# Mutating an antibody Fv against a BrnT family toxin

The target is a BrnT family toxin: MAIGFEWDERKRASNERKHGVDLLRAARIFEGEVLEAPDRRRDYGEPRFIAIGLVGDDCFVLVWTPRNGRRRLISAWKGGRDERQIHQDRVSGRNPRDG

The starting Fv, numbered sequentially along each chain: VH: QVQLVQSGAEVKKPGSSVKVSCKASGGTLDRSGVSWVRQAPGQGLEWMGWIYSLVDYPNYAQKFQGRVIITADESSNTAYMELNSLKSEDTAVYYCAKADYNEDSYTDYDDSSILAIWGQGTMVTVSS VL: DIVLTQTPLSLPVSLGDQASISCRSSQSLLDSKGNTYLHWYLQKPGQSPKLLIYKASNRYSGVPDRFSGSGSGTDFTLKISRVEAEDLGVYFCSQDYQVVGITFGAGTKLELK

A model of the two together, with the target as the first chain:
């Protein structure tokens, strides 16, 4: 039913030290509307995805990969005005390629 | 520190198109927007549009809607601006620019498109 | 579009003078969180613009402390306490109050008398 999460506890701690963000808190963006895109920055040898969403008043960017039928959490950081605008556009149904 | 290097000058005829490239080195494009700004000879600065390359999300100034296409190729760390249906009024220097993004800049403040890092500019001349 | 009006358009100075440049916005650039979305750039002859001041009053890295910015809402000022030769060029204010609607002032040319 609900898609589960998995994570590495060392990575979770490292992400919180580096970005000030708990991966598990950031994963709560999936409780609402998210904008999601494939992560095409590199060939990672696995599919990766980038999700942008809100948890309360915070905007998060979350990188994850599908693994064992779950979302494996890789990294997360807070989004600023740019990411909030992108999420707002997603909620309104705006198509970014209509130029 | 990230540096932005743009493609060379171009001379174009009216009605044609131009595509200017902007390659990042010493960093990535991935966590901030890349803006395109132009400057006609002897004139001020005009923002054309922006792309948030991480999720391939462009936005355009209303004046350029329908004529400009801004893209990014994350694998080559390069952004592109294509301007179609060129007119003599499009003769300008075209800049790419981005924020000086780093880990310390993602606090609760809105991290706007504060354009700290600029490419060297690309002169596009439109003449018959 | 938010219009930024700069005055003066040309500012002749002698080296060592204090210089003051005004930027007025057609609407408030202050958001509900207290952020002010007004920035200042310097473009020296033959060069790309360079960021000087962000969010009205914050000096960007490497910018000398003789540059200061002030203002809130609609009226903003850039001051140079003692003009040096490297400060000559065109100064632009810019706003990004709305992410998509970035605009610039027309510029103020700081030049020698």
């Amino acid at each position: 039913m609900a898609i589960g999460f998995e994570w590495d506890e060392r990575k979770r701690a490292s992400n919180e030290r580096k970005h000030g963000v708990d991966l598990l808190r950031a994963a709560r963006i999936f409780e609402g509307e998210v904008l999601e895109a494939p992560d095409r920055r590199r060939d990672y040898g696995e599919p990766r995805f980038i999700a942008i969403g809100l948890v309360g008043d915070d905007c998060f960017v979350l990188v994850w990969t599908p693994r064992n039928g779950r979302r494996r959490l890789i990294s997360a950081w807070k989004g600023g005005r740019d990411e909030r605008q992108i999420h707002q556009d997603r909620v309104s149904g705006r198509n970014p390629r209509d130029g | 520190q990230v540096q932005l290097v743009q493609s060379g000058a171009e001379v174009k005829k009216p009605g044609s198109s131009v595509k200017v490239s902007c390659k990042a080195s010493g960093g990535t494009l991935d966590r901030s927007g890349v803006s395109w700004v132009r400057q006609a000879p002897g004139q001020g600065l005009e923002w054309m549009g922006w792309i948030y390359s991480l999720v391939d999300y462009p936005n355009y100034a209303q004046k350029f809607q329908g004529r400009v296409i801004i893209t990014a190729d994350e694998s080559s760390n390069t952004a592109y601006m294509e301007l179609n249906s060129l007119k003599s009024e499009d003769t300008a220097v075209y800049y790419c620019a981005k924020a000086d993004y780093n880990e310390d800049s993602y606090t609760d403040y809105d991290d706007s498109s504060i354009l700290a890092i600029w490419g060297q500019g690309t002169m596009v001349t439109v003449s018959s | 579009d938010i219009v930024l009006t700069q005055t003066p358009l040309s500012l002749p100075v002698s080296l060592g003078d204090q210089a003051s440049i005004s930027c007025r916005s057609s609407q408030s650039l202050l958001d509900s969180k207290g952020n002010t979305y007004l920035h200042w750039y310097l473009q020296k002859p033959g060069q790309s613009p360079k960021l000087l001041i962000y969010k009205a009053s914050n000096r960007y890295s490497g910018v000398p402390d003789r540059f200061s910015g002030s203002g809130s809402g609609t009226d903003f000022t850039l001051k140079i306490s003692r003009v040096e030769a490297e400060d000559l060029g065109v100064y632009f204010c810019s706003q990004d109050y709305q992410v998509v609607g970035i605009t610039f002032g027309a510029g103020t040319k700081l030049e020698l008398k």

All structures and binding outcomes here are predictions from modelled complexes, not measurements.

## 1. Light-chain Y37I

Light-chain Tyr37 rests against target Arg81. Where Y37I is made, predicted affinity is preserved, and the starting design remains the current lead. Isoleucine still touches Arg81, while heavy-chain Asp111 gains a salt bridge to it, so the aromatic ring seems replaceable.

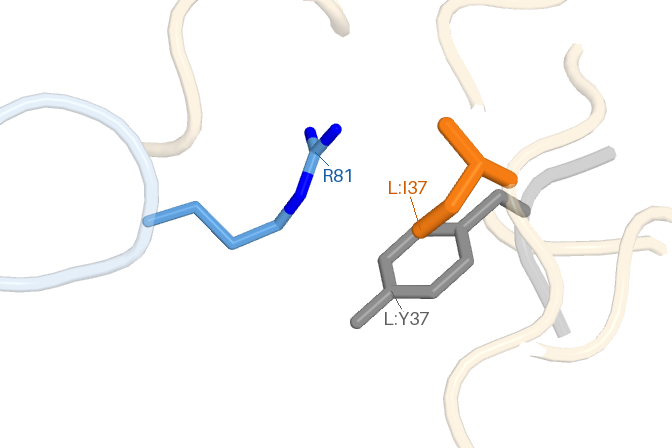
Light-chain Y37I beside target Arg81, with the old side chain gray, the new one orange and the target blue. Only one of the repeated predictions is pictured each time, with dashes for its possible hydrogen bonds; a bond that most other predictions lack is treated as absent in the text.

## 2. Heavy-chain D56P

Heavy-chain Asp56, in CDR-H2, forms a salt bridge with target Arg97. The D56P mutant's affinity is estimated to be far lower than that of the current lead. No reliable bound structure emerges, so contacts cannot explain the drop. Proline removes the charge and restricts the backbone, which may distort the loop.

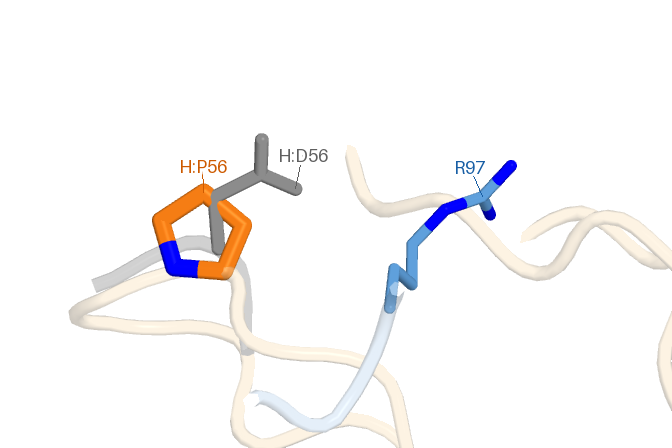
Heavy-chain D56P with target Arg97.

## 3. Heavy-chain S112G and light-chain V100T

Heavy-chain Ser112 grazes target Arg81, and light-chain Val100 has no consistent target contact. Together, S112G and V100T improve predicted affinity, and this mutant becomes the current lead. The glycine brushes target Asp82, the threonine brushes target Gln85, and heavy-chain Asp110 gains backbone hydrogen bonding with Arg81. CDR-H3 may sit more snugly, but neither mutation can be credited alone.

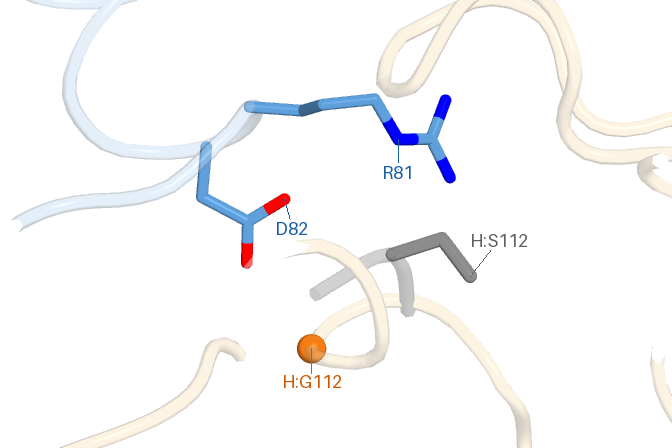
Heavy-chain S112G with target Arg81 and Asp82.

## 4. Heavy-chain L54Y

Heavy-chain Leu54 nestles among target Arg41, Ile50 and Trp77. Modelled against the target, L54Y shows a large loss in affinity and is set aside. The mutant cannot be placed with confidence. Plausibly, the longer, polar-tipped tyrosine does not fit a largely hydrophobic site that suits leucine.

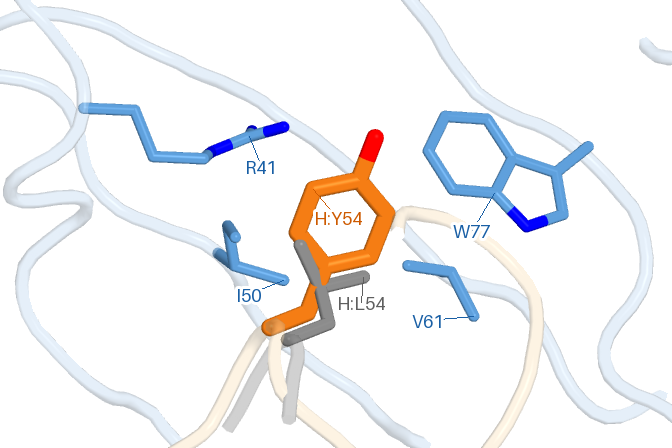
Heavy-chain L54Y with target Arg41, Ile50, Val61 and Trp77.

## 5. Heavy-chain G33P

Heavy-chain Gly33, in CDR-H1, only just reaches target Asp82. Where G33P is made, predicted affinity climbs, and the mutation is carried forward. Proline packs against Asp82 as heavy-chain Trp50 loses that contact, and light-chain Thr100 settles onto target Gln85. The ring probably supplies surface that glycine lacks and may steady the loop.

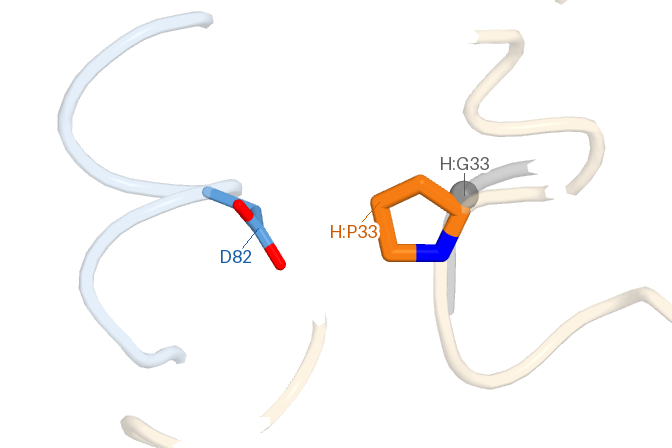
Heavy-chain G33P with target Asp82.

## 6. Heavy-chain G112N

Heavy-chain Gly112 makes glancing contact with target Asp82. The G112N mutant's affinity is estimated to be close to that of the current lead, so glycine stays. Asparagine touches Asp82 just as lightly, suggesting that this position has spare room and does not strictly need glycine.

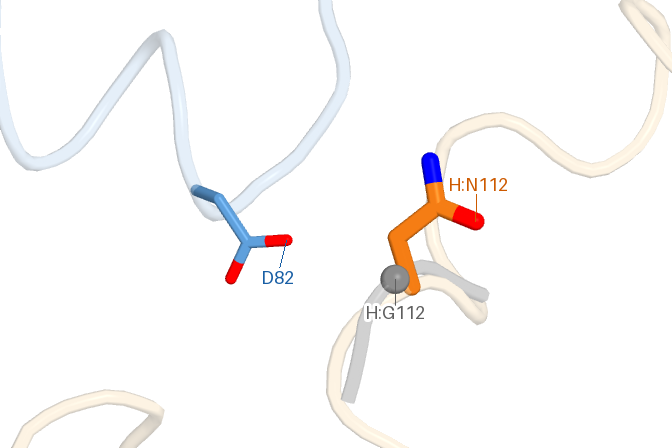
Heavy-chain G112N with target Asp82.

## 7. Heavy-chain Y109P

Heavy-chain Tyr109, in CDR-H3, lies across target Lys78, Gly79 and Gly80. Y109P improves predicted affinity and joins the current lead. Proline keeps only the Lys78 contact, and heavy-chain Asp56 and Pro58 lose their hold on target Arg97. These losses do not explain a gain; proline may instead favor the loop's bound shape.

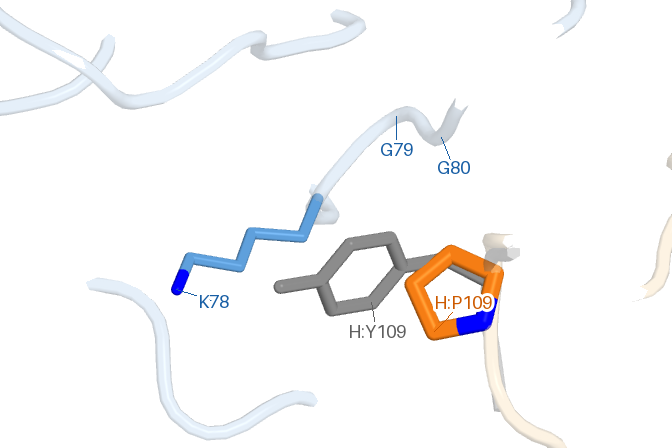
Heavy-chain Y109P with target Lys78, Gly79 and Gly80.

## 8. Heavy-chain Y52I and light-chain Y37K

Heavy-chain Tyr52 packs against target Glu83 and Ile86 and hydrogen-bonds to Glu83. Light-chain Tyr37 both touches and hydrogen-bonds to target Arg81. Modelled together, Y52I and Y37K show a large loss in affinity, and neither is kept.

The isoleucine retains packing but cannot form the hydrogen bond. The lysine puts positive charge beside Arg81, and heavy-chain Asp110 loses contacts with that arginine. Either the missing bond or charge repulsion could be responsible, and this mutant does not separate them.

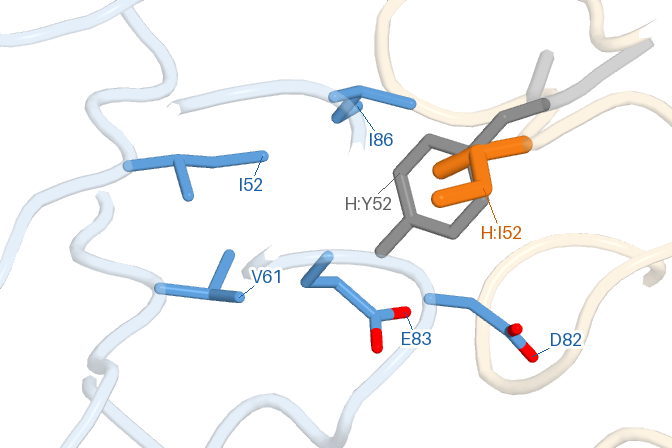
Heavy-chain Y52I with target Asp82, Glu83, Ile86 and nearby residues.

## 9. Heavy-chain Y57F

Heavy-chain Tyr57 lies against target Leu35, Ile86 and Asp89, hydrogen-bonding to the last. Where Y57F is made, predicted affinity is preserved, and the current lead stands. Phenylalanine loses the bond, keeps the packing and also reaches target Pro96. The ring seems to matter more than its hydroxyl.

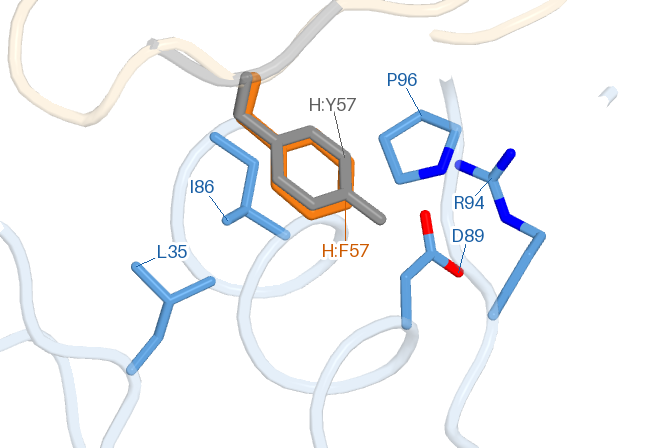
Heavy-chain Y57F with target Leu35, Ile86, Asp89, Arg94 and Pro96.

## 10. Heavy-chain N59Q

Heavy-chain Asn59 skims target Asp89. The N59Q mutant's affinity is estimated to be close to that of the current lead, and it is not adopted. The longer glutamine hydrogen-bonds to Asp89, but that bond may do little more than replace one with water.

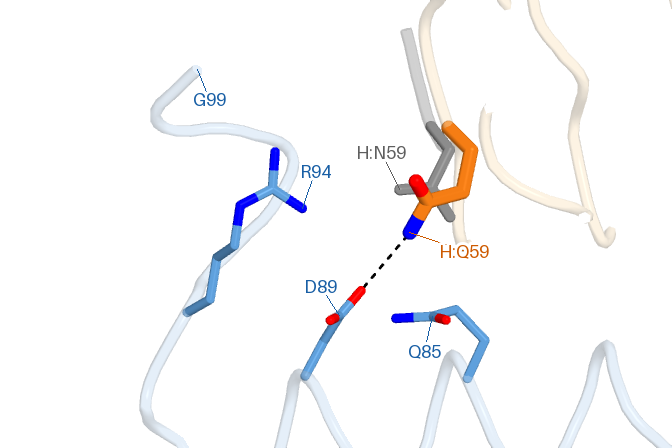
Heavy-chain N59Q with target Gln85, Asp89, Arg94 and Gly99.

## 11. Light-chain V99Y

Light-chain Val99, in CDR-L3, sits against target Arg81 and Gln85. V99Y weakens predicted affinity and is dropped. Tyrosine keeps the Gln85 contact but loses Arg81, and neighboring light-chain Thr100 comes away from Gln85. The bulky ring probably disturbs a fit that compact valine allows.

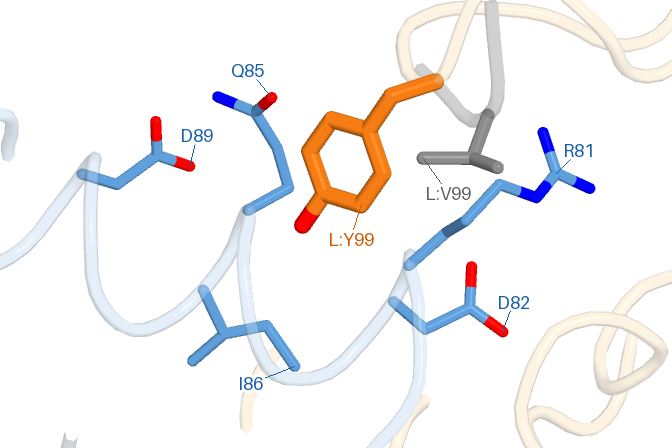
Light-chain V99Y with target Arg81, Gln85 and nearby residues.

## 12. Heavy-chain P58L

Heavy-chain Pro58 has no persistent target contact in the current lead. Modelled against the target, P58L shows a large loss in affinity, so proline stays. Leucine scarcely reaches target Arg97, while heavy-chain Pro33, Trp50 and Val55 lose packing with target Asp82, Ile86 and Leu35, respectively. Such scattered losses suggest that proline shapes CDR-H2 and positions other residues for binding.

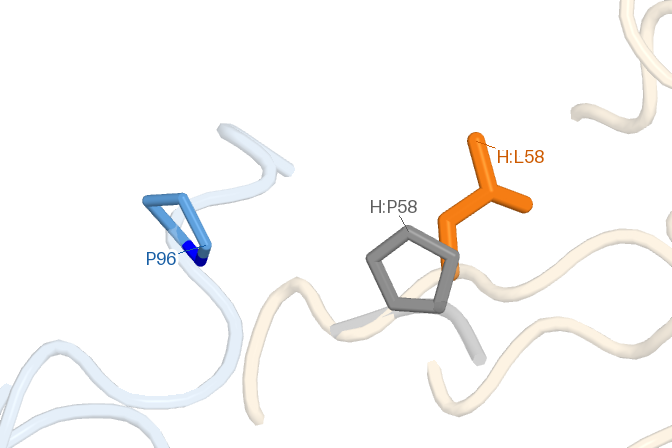
Heavy-chain P58L with target Pro96.

## 13. Heavy-chain D30E

Heavy-chain Asp30 packs against target Arg41 and forms a salt bridge with it. Where D30E is made, predicted affinity is preserved, and the current lead is unchanged. Glutamate gives up the packing but keeps the salt bridge, suggesting that either acid can serve.

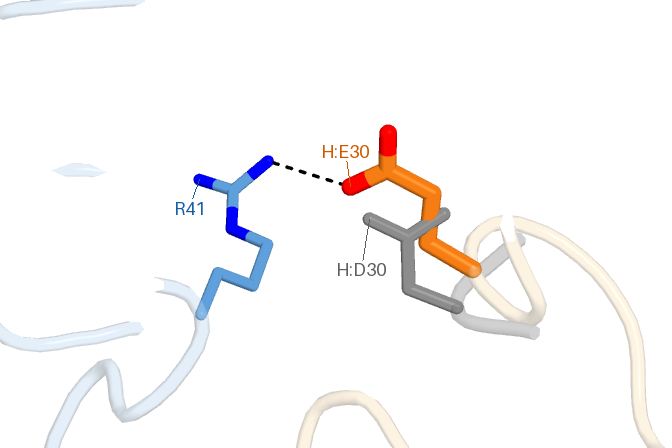
Heavy-chain D30E with target Arg41.

## 14. Heavy-chain S105V

Heavy-chain Ser105, in CDR-H3, makes no lasting contact with the target. The S105V mutant's affinity is estimated to be close to that of the current lead, which keeps serine. Valine finds no partner either, so this position probably lies outside the interface.

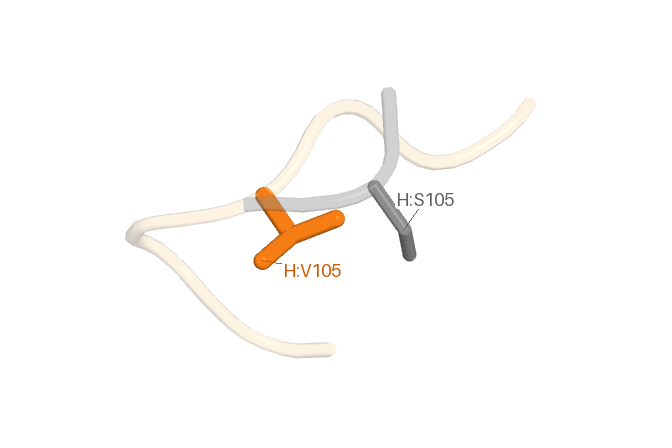
Heavy-chain S105V, with the old binder laid onto the new pose and no target residue near enough to draw.

## 15. Heavy-chain Y52R

Heavy-chain Tyr52 hydrogen-bonds to target Glu83 and rests against it and Ile86. Y52R weakens predicted affinity and is not kept. Arginine forms salt bridges with target Asp82 and Glu83, but heavy-chain Ser113 loses its hydrogen bond to Asp82. The new ion pairs may not repay the cost of burying a flexible, charged group where a rigid, neutral ring fits.

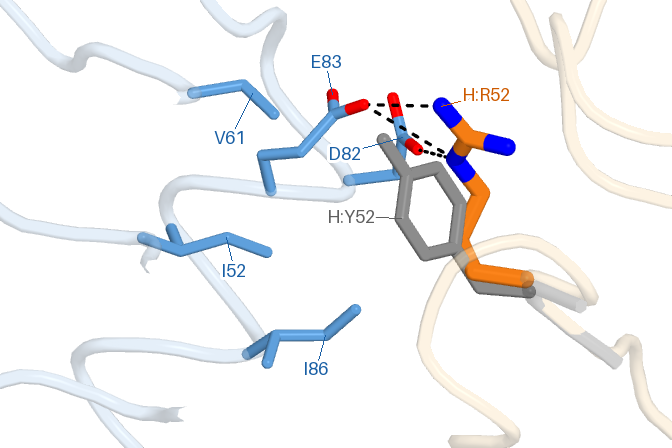
Heavy-chain Y52R with target Asp82, Glu83, Ile86 and nearby residues.

## 16. Heavy-chain D110N

Heavy-chain Asp110 holds target Arg81 through packing and hydrogen bonds involving each residue's backbone. Modelled against the target, D110N shows essentially no change in affinity, and aspartate stays. Neutral asparagine makes the same contacts, so the charge appears dispensable.

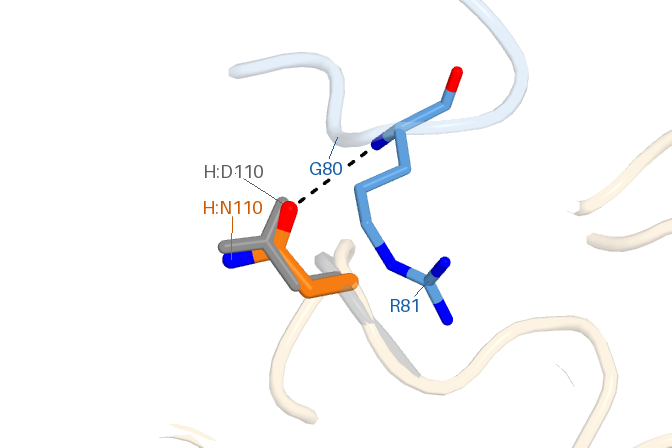
Heavy-chain D110N with target Gly80 and Arg81.

## The final design

The best design overall is mutant 7, carrying heavy-chain G33P, Y109P and S112G and light-chain V100T. Its predicted affinity is far higher than that of the starting Fv.

Its sequence: VH: QVQLVQSGAEVKKPGSSVKVSCKASGGTLDRSPVSWVRQAPGQGLEWMGWIYSLVDYPNYAQKFQGRVIITADESSNTAYMELNSLKSEDTAVYYCAKADYNEDSYTDPDDGSILAIWGQGTMVTVSS VL: DIVLTQTPLSLPVSLGDQASISCRSSQSLLDSKGNTYLHWYLQKPGQSPKLLIYKASNRYSGVPDRFSGSGSGTDFTLKISRVEAEDLGVYFCSQDYQVTGITFGAGTKLELK

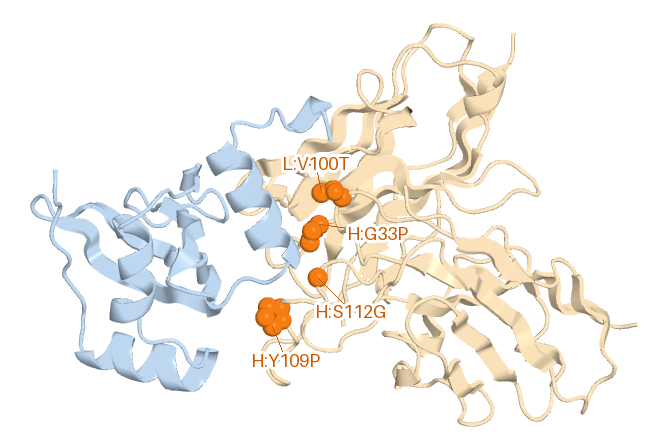
The final complex, with the target pale blue, the binder pale orange and side chains that differ from the start as orange spheres.

## What this target wants from a binder

The predictions favor close hydrophobic packing by CDR-H2. Heavy-chain Leu54 and Val55 cover target Leu35, Ala37, Ile50, Ile52, Trp77 and Ile86. Beside them, heavy-chain position 57 accepts tyrosine or phenylalanine, while position 52 does best with tyrosine, which combines packing with a hydrogen bond to target Glu83.

Target Arg81 is the other hub. It meets acidic light-chain Asp96, compact light-chain Val99, the backbone of light-chain Tyr97 and an uncharged side chain at light-chain position 37, along with aspartate or asparagine at heavy-chain position 110. Elsewhere, acids at heavy-chain positions 30 and 103 pair with target Arg41 and Lys18.

Loop shape also seems to count. The predictions favor proline at heavy-chain positions 33, 58 and 109, and the pairing of heavy-chain Gly112 with light-chain Thr100. They disfavor proline at heavy-chain position 56, arginine at heavy-chain position 52, bulky tyrosine at heavy-chain position 54 or light-chain position 99, and heavy-chain Y52I combined with light-chain Y37K.